Designing a nanobody against a bacterial YCII-related domain-containing protein

Target sequence: MVPEKQLFIVVRRYGPPYDAERALEAQSEWEAHRVFMNALEAEGIVRLGGPLEGAGEVLLVFRAAEAEEIEQWLANDPWTRSGILSTTRIVPWNLRIGKIA

Starting nanobody (VHH), numbered sequentially along the chain: QVQLVESGGGVVQPGRSLRLSCAASGSTGRLILMGWYRQAPGKQRELVASIASSGGDTNYADSVKGRFTISRDNSKNTMYLQMNSLKPEDTAVYYCYAQRRYRLSPLTYEFPDYWGQGTQVTVSS

Predicted starting complex, target first:
């Protein structure tokens, strides 16, 4: 039996290597991170994503069968490997209002 | 929860070696990642090396590849960093780091992290 894909809310936090004095695009390995996340979006794995203003956090919406897949995909993010981002929470999300394209 | 205690820091001459240890205690089940960060004066704390709970997946900062080796003894809940060919640029406080996977409810996961207090490594003539 193949598990059905569902939506997950994924929260990530900026870690110590993140330089709050510099723009997001000026952080170490920004381009590699951007390309990685864009590839996940292009494959339909990441549906939505962006920083939460003023919170030091990033919100992502993933489509996956289970949380372990999300952990495995994000392990390959250059910013996971450098510690600029770490995942703090993964939770299934039942979308009741609105649509994801 | 989880306490992390570093040991093995000290003062050494360039080219010499040191081995850092980090002993984890408390609720150490489900530690999914352990690693070492360092912070030199006036610089941001950076990830030096990390190792997954499976023991096979390691990650190193470019500046230490080929010189540092991270390893983990799960039976002792201890992580090691072997630092060879030390350079003055390696001078920093080294912090042990761990991340746990915690199931808050049947559908919700959290990943709390833990830090040691740090151990000084100084590489100078």
């Amino acid at each position: 039996m193949v598990p059905e894909k569902q939506l997950f809310i994924v929260v990530r936090r900026y870690g110590p290597p993140y330089d709050a004095e510099r723009a997001l695009e000026a952080q170490s390995e920004w381009e590699a991170h951007r390309v990685f996340m864009n590839a996940l979006e292009a494959e339909g794995i990441v549906r939505l994503g962006g920083p939460l203003e003023g919170a030091g956090e990033v919100l992502l919406v993933f489509r996956a069968a289970e949380a372990e897949e999300i952990e495995q995909w994000l392990a390959n993010d250059p910013w996971t490997r450098s510690g600029i981002l770490s995942t703090t929470r993964i939770v299934p999300w039942n979308l009741r209002i609105g649509k994801i394209a | 929860q989880v306490q992390l205690v570093e040991s093995g820091g000290g003062v050494v001459q360039p080219g010499r070696s040191l081995r850092l240890s980090c002993a984890a205690s408390g609720s150490t089940g489900r530690l999914i990642l352990m690693g070492w960060y360092r912070q030199a004066p006036g610089k941001q704390r950076e990830l030096v090396a990390s190792i997954a709970s499976s023991g096979g997946d390691t990650n190193y900062a470019d500046s230490v590849k080929g010189r540092f080796t991270i390893s983990r003894d799960n039976s002792k809940n201890t992580m090691y960093l072997q630092m060879n060919s030390l350079k003055p640029e390696d001078t920093a406080v080294y912090y042990c780091y761990a991340q746990r996977r915690y199931r808050l409810s049947p559908l919700t996961y959290e990943f709390p992290d833990y830090w040691g207090q740090g151990t000084q490594v100084t590489v100078s003539s």

Every structure and outcome here is a computed prediction of the interface, and none is a laboratory measurement.

1. Q: The binder's D113, in CDR3, forms a salt bridge with target R13. Is the D113F variant predicted to retain, exceed or fall short of the starting design's binding? A: It falls far short, and no reliable complex emerges. Phenylalanine probably puts a bulky, uncharged ring where the target offers polar partners. The starting design remains the running best.

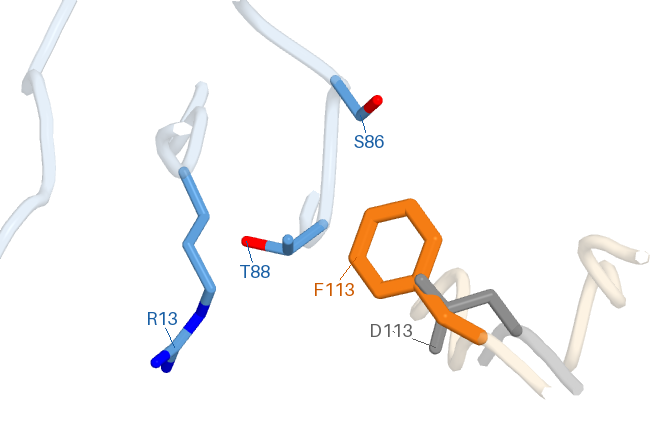
D113F, with the old side chain in gray, the new one in orange, and target R13, S86 and T88 in blue. Each close-up shows one of several predicted models, with close polar atoms joined by dashes; the text goes by what most predictions agree on, which may be fewer bonds.

2. Q: In CDR3, Y109 rests against target A67 and makes a backbone-to-backbone hydrogen bond with target I90. If the binder carried Y109L, would its predicted binding get stronger? A: No, it would stay about the same, so Y109 stays. Leucine keeps both interactions, while binder R103 gains a salt bridge with target E68 and binder L107 reaches target F8. The backbone bond seems to matter more here than the ring.

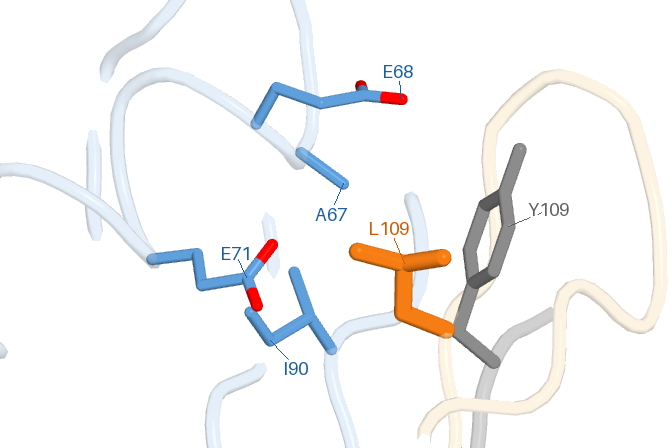
Y109L beside target A67, E68, E71 and I90.

3. Q: The binder's L107, also in CDR3, lies against target P92. Does L107F compromise predicted binding relative to the running best? A: No, it roughly matches it. Phenylalanine meets the same proline and finds no new partner, so the extra hydrophobic bulk apparently adds little. Leucine is kept.

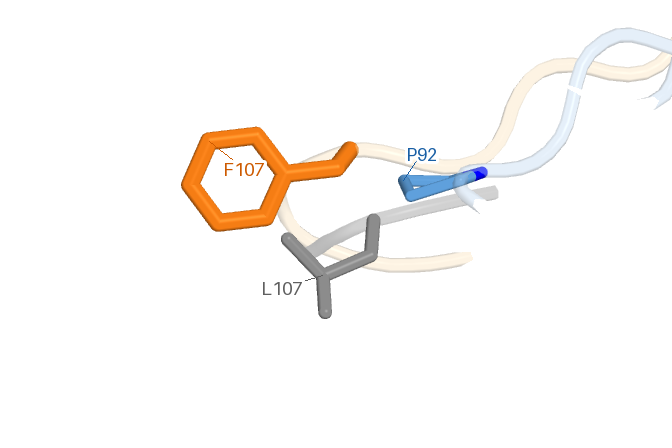
L107F next to target P92.

4. Q: The binder's Y97, at the base of CDR3, only grazes target S86. Is Y97I expected to retain, exceed or fall short of the running best's binding? A: It falls far short, with no dependable placement on the target, and is dropped. So faint a contact does not explain the loss. The tyrosine may support the nanobody's own structure around CDR3.

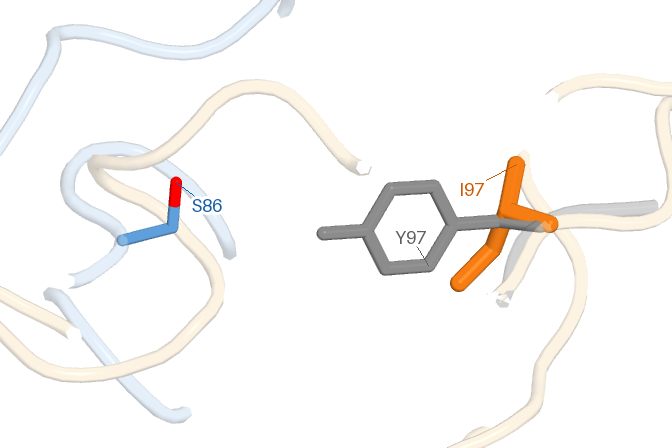
Y97I laid onto the earlier design's pose, near target S86.

5. Q: In CDR3, R101 forms salt bridges with E68 and E71 on a target helix and leans against E71. With R101N, would predicted binding get stronger? A: No, it would weaken, and the binder's position becomes uncertain. Asparagine is short and neutral, so it probably can neither reach nor balance this acidic patch. R101 stays.

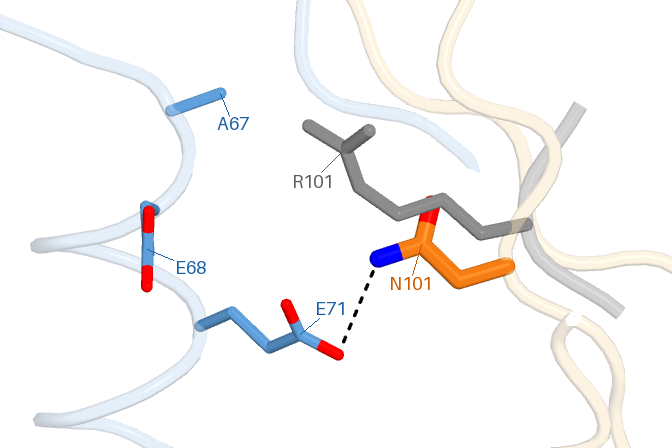
R101N facing target A67, E68 and E71.

6. Q: Does L107I, replacing the binder leucine that touches target P92, compromise predicted binding? A: Yes, severely, and no convincing bound arrangement is found. Isoleucine is as hydrophobic as leucine but branches at the beta carbon, right beside the backbone. Since the larger phenylalanine is tolerated, that branch may disturb the loop's shape. The swap is discarded.

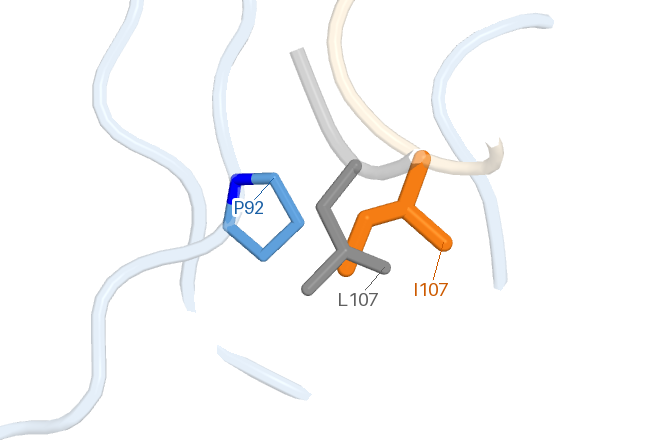
L107I beside target P92.

7. Q: In CDR2, N59 touches target R81 and hydrogen-bonds to its side chain and backbone. In CDR3, L107 meets target P92, T108 meets target V91, and D113 pairs with target R13. How does N59Y+L107Y+T108E+D113Y compare with the running best in predicted binding? A: It falls far short, yields no reliable complex, and is set aside. No single swap can be blamed, although an aromatic ring at 113 echoes the loss with D113F.

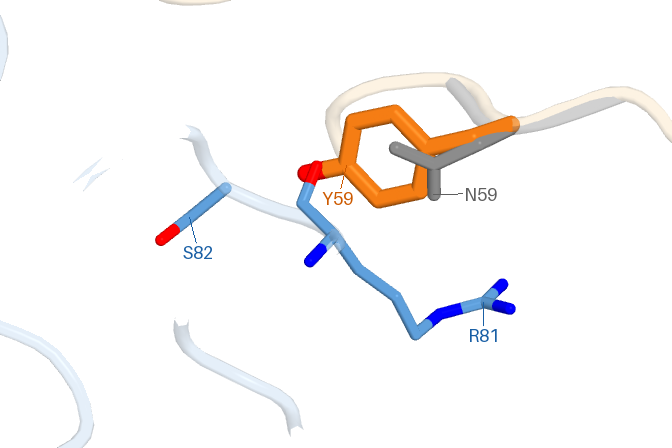
N59Y, from the combined variant laid onto the earlier design's pose, near target R81 and S82.

8. Q: If the binder carried R101G, replacing the arginine that pairs with target E68 and E71, would its predicted binding get stronger? A: No, it would weaken greatly, with no settled position on the target. Like asparagine, glycine gives up the charge. It also removes the whole side chain and may loosen CDR3, which could explain the larger loss. R101 is kept.

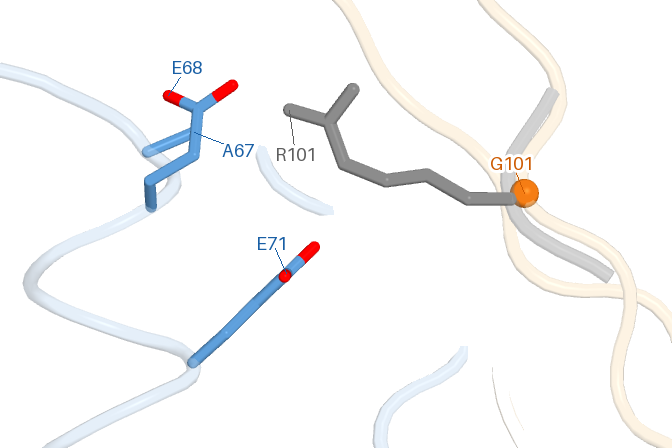
R101G opposite target A67, E68 and E71.

9. Q: In CDR3, F111 nestles between the target's helix residue E71 and its strand residues T87, T88, R89 and I90, and shares a backbone hydrogen bond with T88. Does F111M compromise predicted binding? A: Yes, greatly, and the complex can no longer be modelled with confidence. Methionine is hydrophobic too, but its thin, flexible chain probably cannot fill this space as a flat ring does. F111 stays.

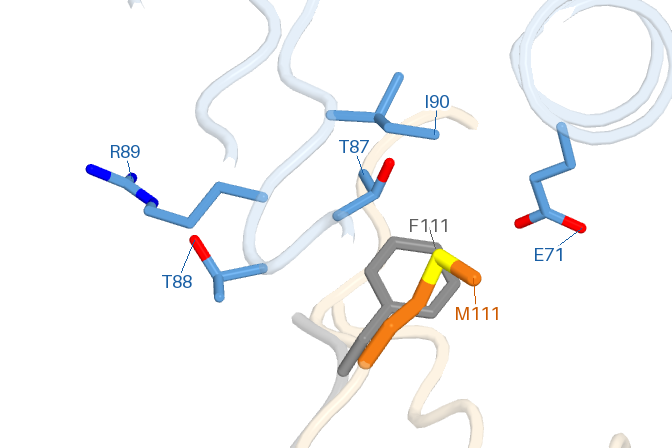
F111M among target E71, T87, T88, R89 and I90.

10. Q: The binder's N59 hydrogen-bonds to both the side chain and the backbone of target R81. Is N59Q predicted to retain, exceed or fall short of the running best's binding? A: It falls short, without a trustworthy placement, and is dropped. Glutamine offers the same amide one carbon farther out, which suggests that these bonds depend on exact reach.

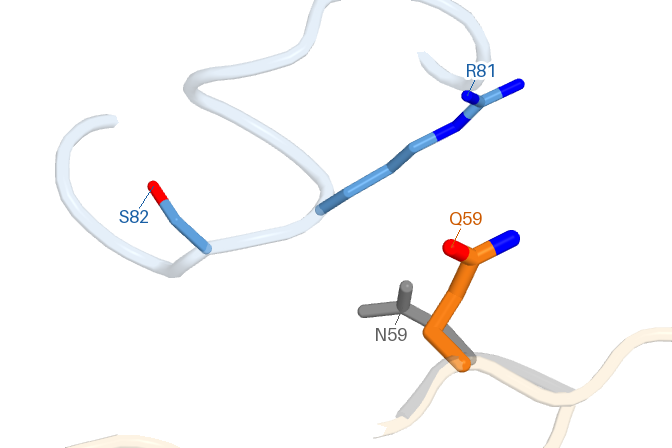
N59Q near target R81 and S82.

11. Q: In CDR3, Q99 hydrogen-bonds to the backbone of target T87. If the binder carried Q99K, would its predicted binding get stronger? A: Yes, it would, and this variant becomes the running best. Lysine keeps the same bond, so the contacts alone do not explain the gain. Its charged amino group may be a better donor to a backbone carbonyl, or may suit a target that is acidic overall.

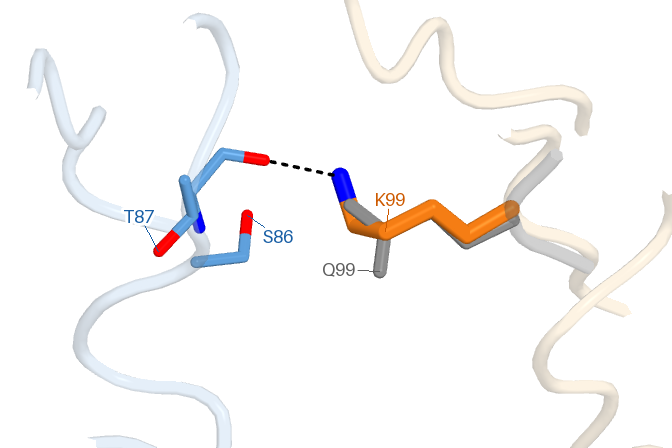
Q99K beside target S86 and T87.

12. Q: The binder's L107 still has target P92 as its partner. Does L107N compromise predicted binding relative to the running best? A: No, it is an improvement, and N107 is carried forward with K99. Asparagine keeps P92, adds target F8 and E66, and hydrogen-bonds to the backbone of target A67, although binder E110 loses its contact with target R89. Like leucine and phenylalanine, asparagine has no beta branch, and its amide probably helps by supplying a bond they cannot make.

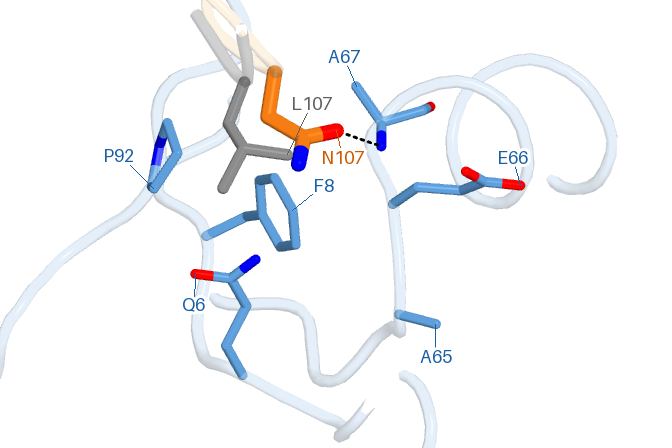
L107N among target F8, E66, A67 and P92.

13. Q: The binder's T28 in CDR1, G55 in CDR2 and P112 in CDR3 make no lasting target contact, while F111 sits between target E71 and the T87 to I90 strand. Is T28I+G55D+F111Y+P112D expected to retain, exceed or fall short of the running best's binding? A: It exceeds it, and all four swaps enter the running best.

Y111 adds a hydrogen bond to E71 and keeps the ring's contacts apart from R89, while the other new residues stay clear of the target. Binder K99 gains a hydrogen bond to target S86, and binder Y109 settles against I90. Framework Q44 trades its bond to the target's P16 backbone for contact with P17. The tyrosine hydroxyl is a plausible contributor, but this variant isolates none of the swaps.

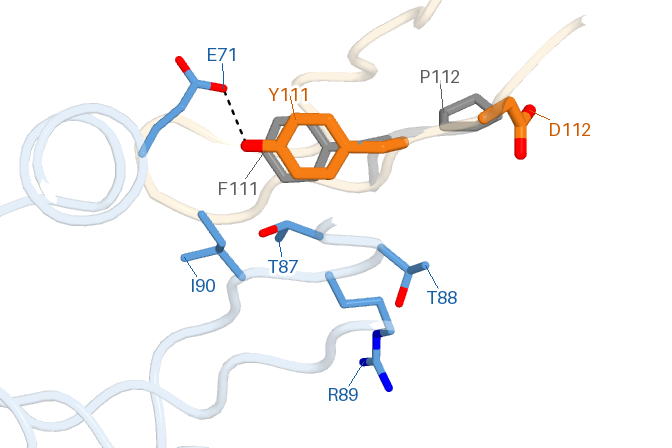
F111Y and P112D, with target E71, T87, T88, R89 and I90.

14. Q: The binder's R100, in CDR3, has no regular partner on the target. With R100Y, would predicted binding get stronger? A: No, it would stay about the same, so R100 stays. Tyrosine finds no partner either, and binder Q44 merely shifts from target P17 back to the P16 backbone. Unlike at neighboring R101, the charge here seems dispensable.

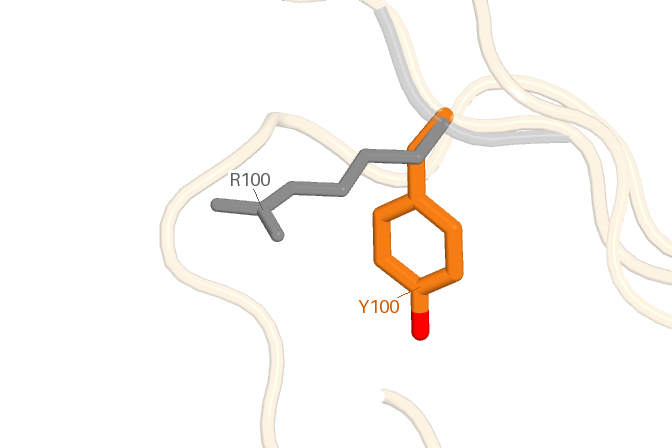
R100Y, with no target residue close enough to be drawn.

15. Q: The binder's R103, in CDR3, also lacks a steady target contact. Does R103S compromise predicted binding? A: No, it roughly matches the running best, which is kept. Serine stays away from the target, and binder Q44 regains its bond to the target's P16 backbone. The salt bridge that R103 makes in the Y109L variant is apparently not one this design relies on.

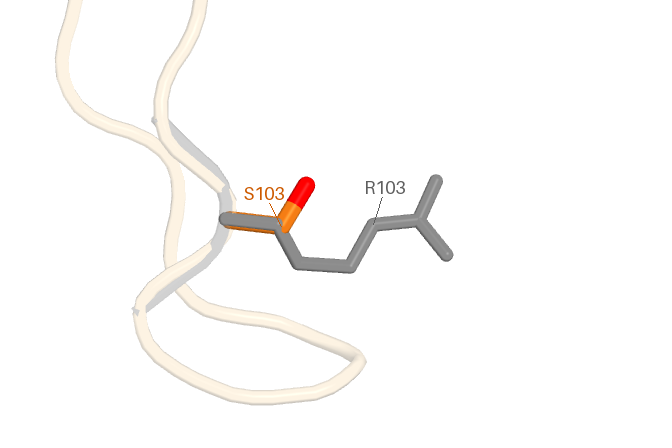
R103S, with no target residue within drawing range.

16. Q: The binder's T108 touches target V91, while I28, S105 and D112 have no consistent contact. Does I28T+S105G+T108V+D112Y retain, exceed or fall short of the running best's predicted binding? A: It retains it, and none of the swaps is adopted. Valine, close to threonine in shape, still meets V91, and the rest remain off the target. This hints that I28 and D112 are not essential to the gain in variant 13, though the swaps could offset one another.

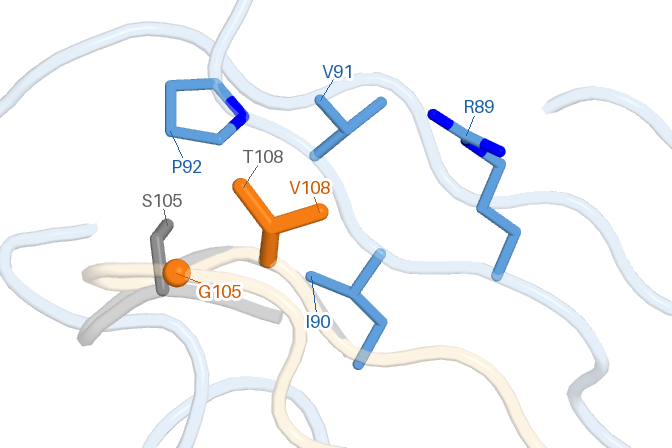
T108V and S105G, with target R89, I90, V91 and P92.

17. Q: The binder's I28 is away from the target, N107 bonds to the target's A67 backbone, and Y109 and Y111 pair with the backbone of target I90 and T88. With I28T+N107T+Y109P+Y111V, would predicted binding get stronger? A: No, it would weaken sharply, with no credible complex, and the variant is discarded. Threonine brings a beta branch to 107, proline lacks the backbone NH used in strand pairing, and valine removes the ring at 111. Any of these could be responsible.

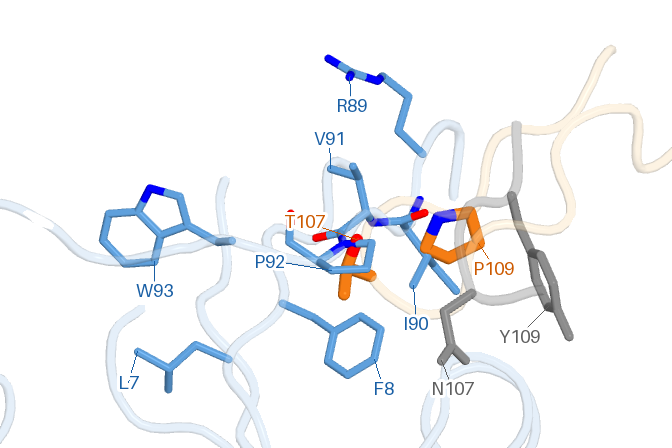
N107T and Y109P laid onto the earlier design's pose, near target F8, R89, I90, V91 and P92.

18. Q: The binder's Y111 touches target E71, T87, T88 and I90, and hydrogen-bonds to E71 and the T88 backbone. Does Y111M compromise predicted binding? A: Yes, greatly, so Y111 stays. Methionine holds on to the strand but loses E71 entirely. Farther away, binder N59 loses its bond to the target's R81 backbone and binder L47 leaves target S82, while binder Y37 and Q44 find new contacts. Together with F111M, this suggests that a ring is needed to span strand and helix and seat the binder.

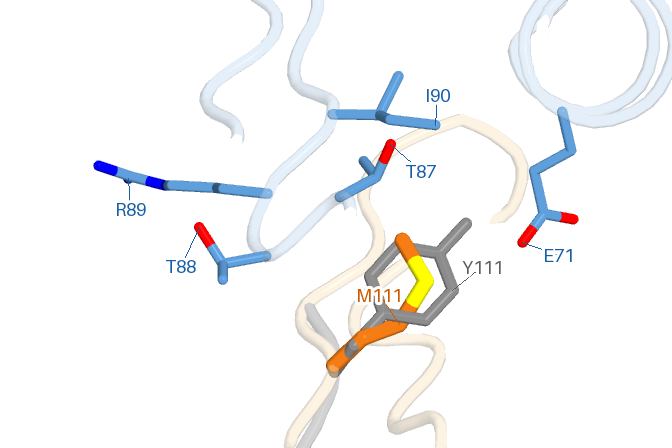
Y111M among target E71, T87, T88, R89 and I90.

The best design overall is variant 13, which carries T28I+G55D+Q99K+L107N+F111Y+P112D relative to the start. It is predicted to bind far better than the starting design, and its interface is modelled with confidence.

Final sequence: QVQLVESGGGVVQPGRSLRLSCAASGSIGRLILMGWYRQAPGKQRELVASIASSDGDTNYADSVKGRFTISRDNSKNTMYLQMNSLKPEDTAVYYCYAKRRYRLSPNTYEYDDYWGQGTQVTVSS

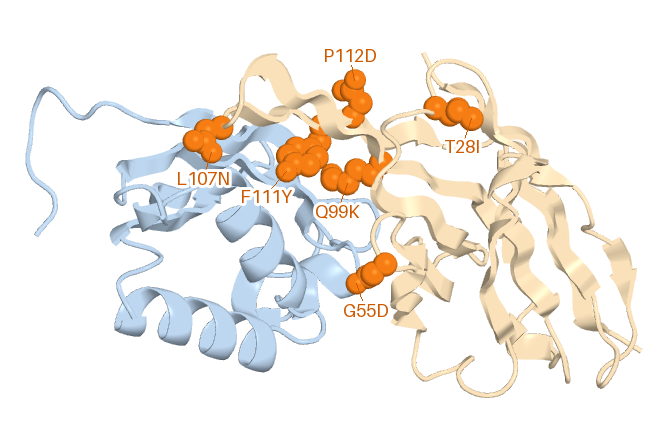
The final complex, with the target in pale blue, the binder in pale orange, and the side chains that differ from the start as orange spheres.

What does this target want from a binder? The predictions favor a CDR3 that runs along the target's S86 to P92 strand, with backbone bonds from binder 109 to I90 and from binder 111 to T88. Position 111 calls for an aromatic ring, and in the best design a tyrosine also bonds to target E71. Position 101 favors a long, positive arginine facing that same glutamate. Lysine is favored at 99, beside target S86 and T87, and asparagine at 107, where it reaches the target's A67 backbone.

The predictions also favor keeping the binder's short N59 amide against target R81, its Y97, and its small, polar D113, which bonds to target S86 in the final model rather than to R13. Framework Y37, Q44, R45 and W115 meet the target's P16 to D19 loop and L47 meets S82, though no swap tests them. Binder positions 100 and 103 appear tolerant, as do 28, 105, 108 and 112 when changed together, and 109 accepts leucine.

The changes to avoid, by these predictions, are methionine at 111, a short neutral residue at 101, isoleucine at 97 or 107, a longer amide at 59 and phenylalanine at 113. Proline at 109 is suspect on chemical grounds, though it is never tried alone.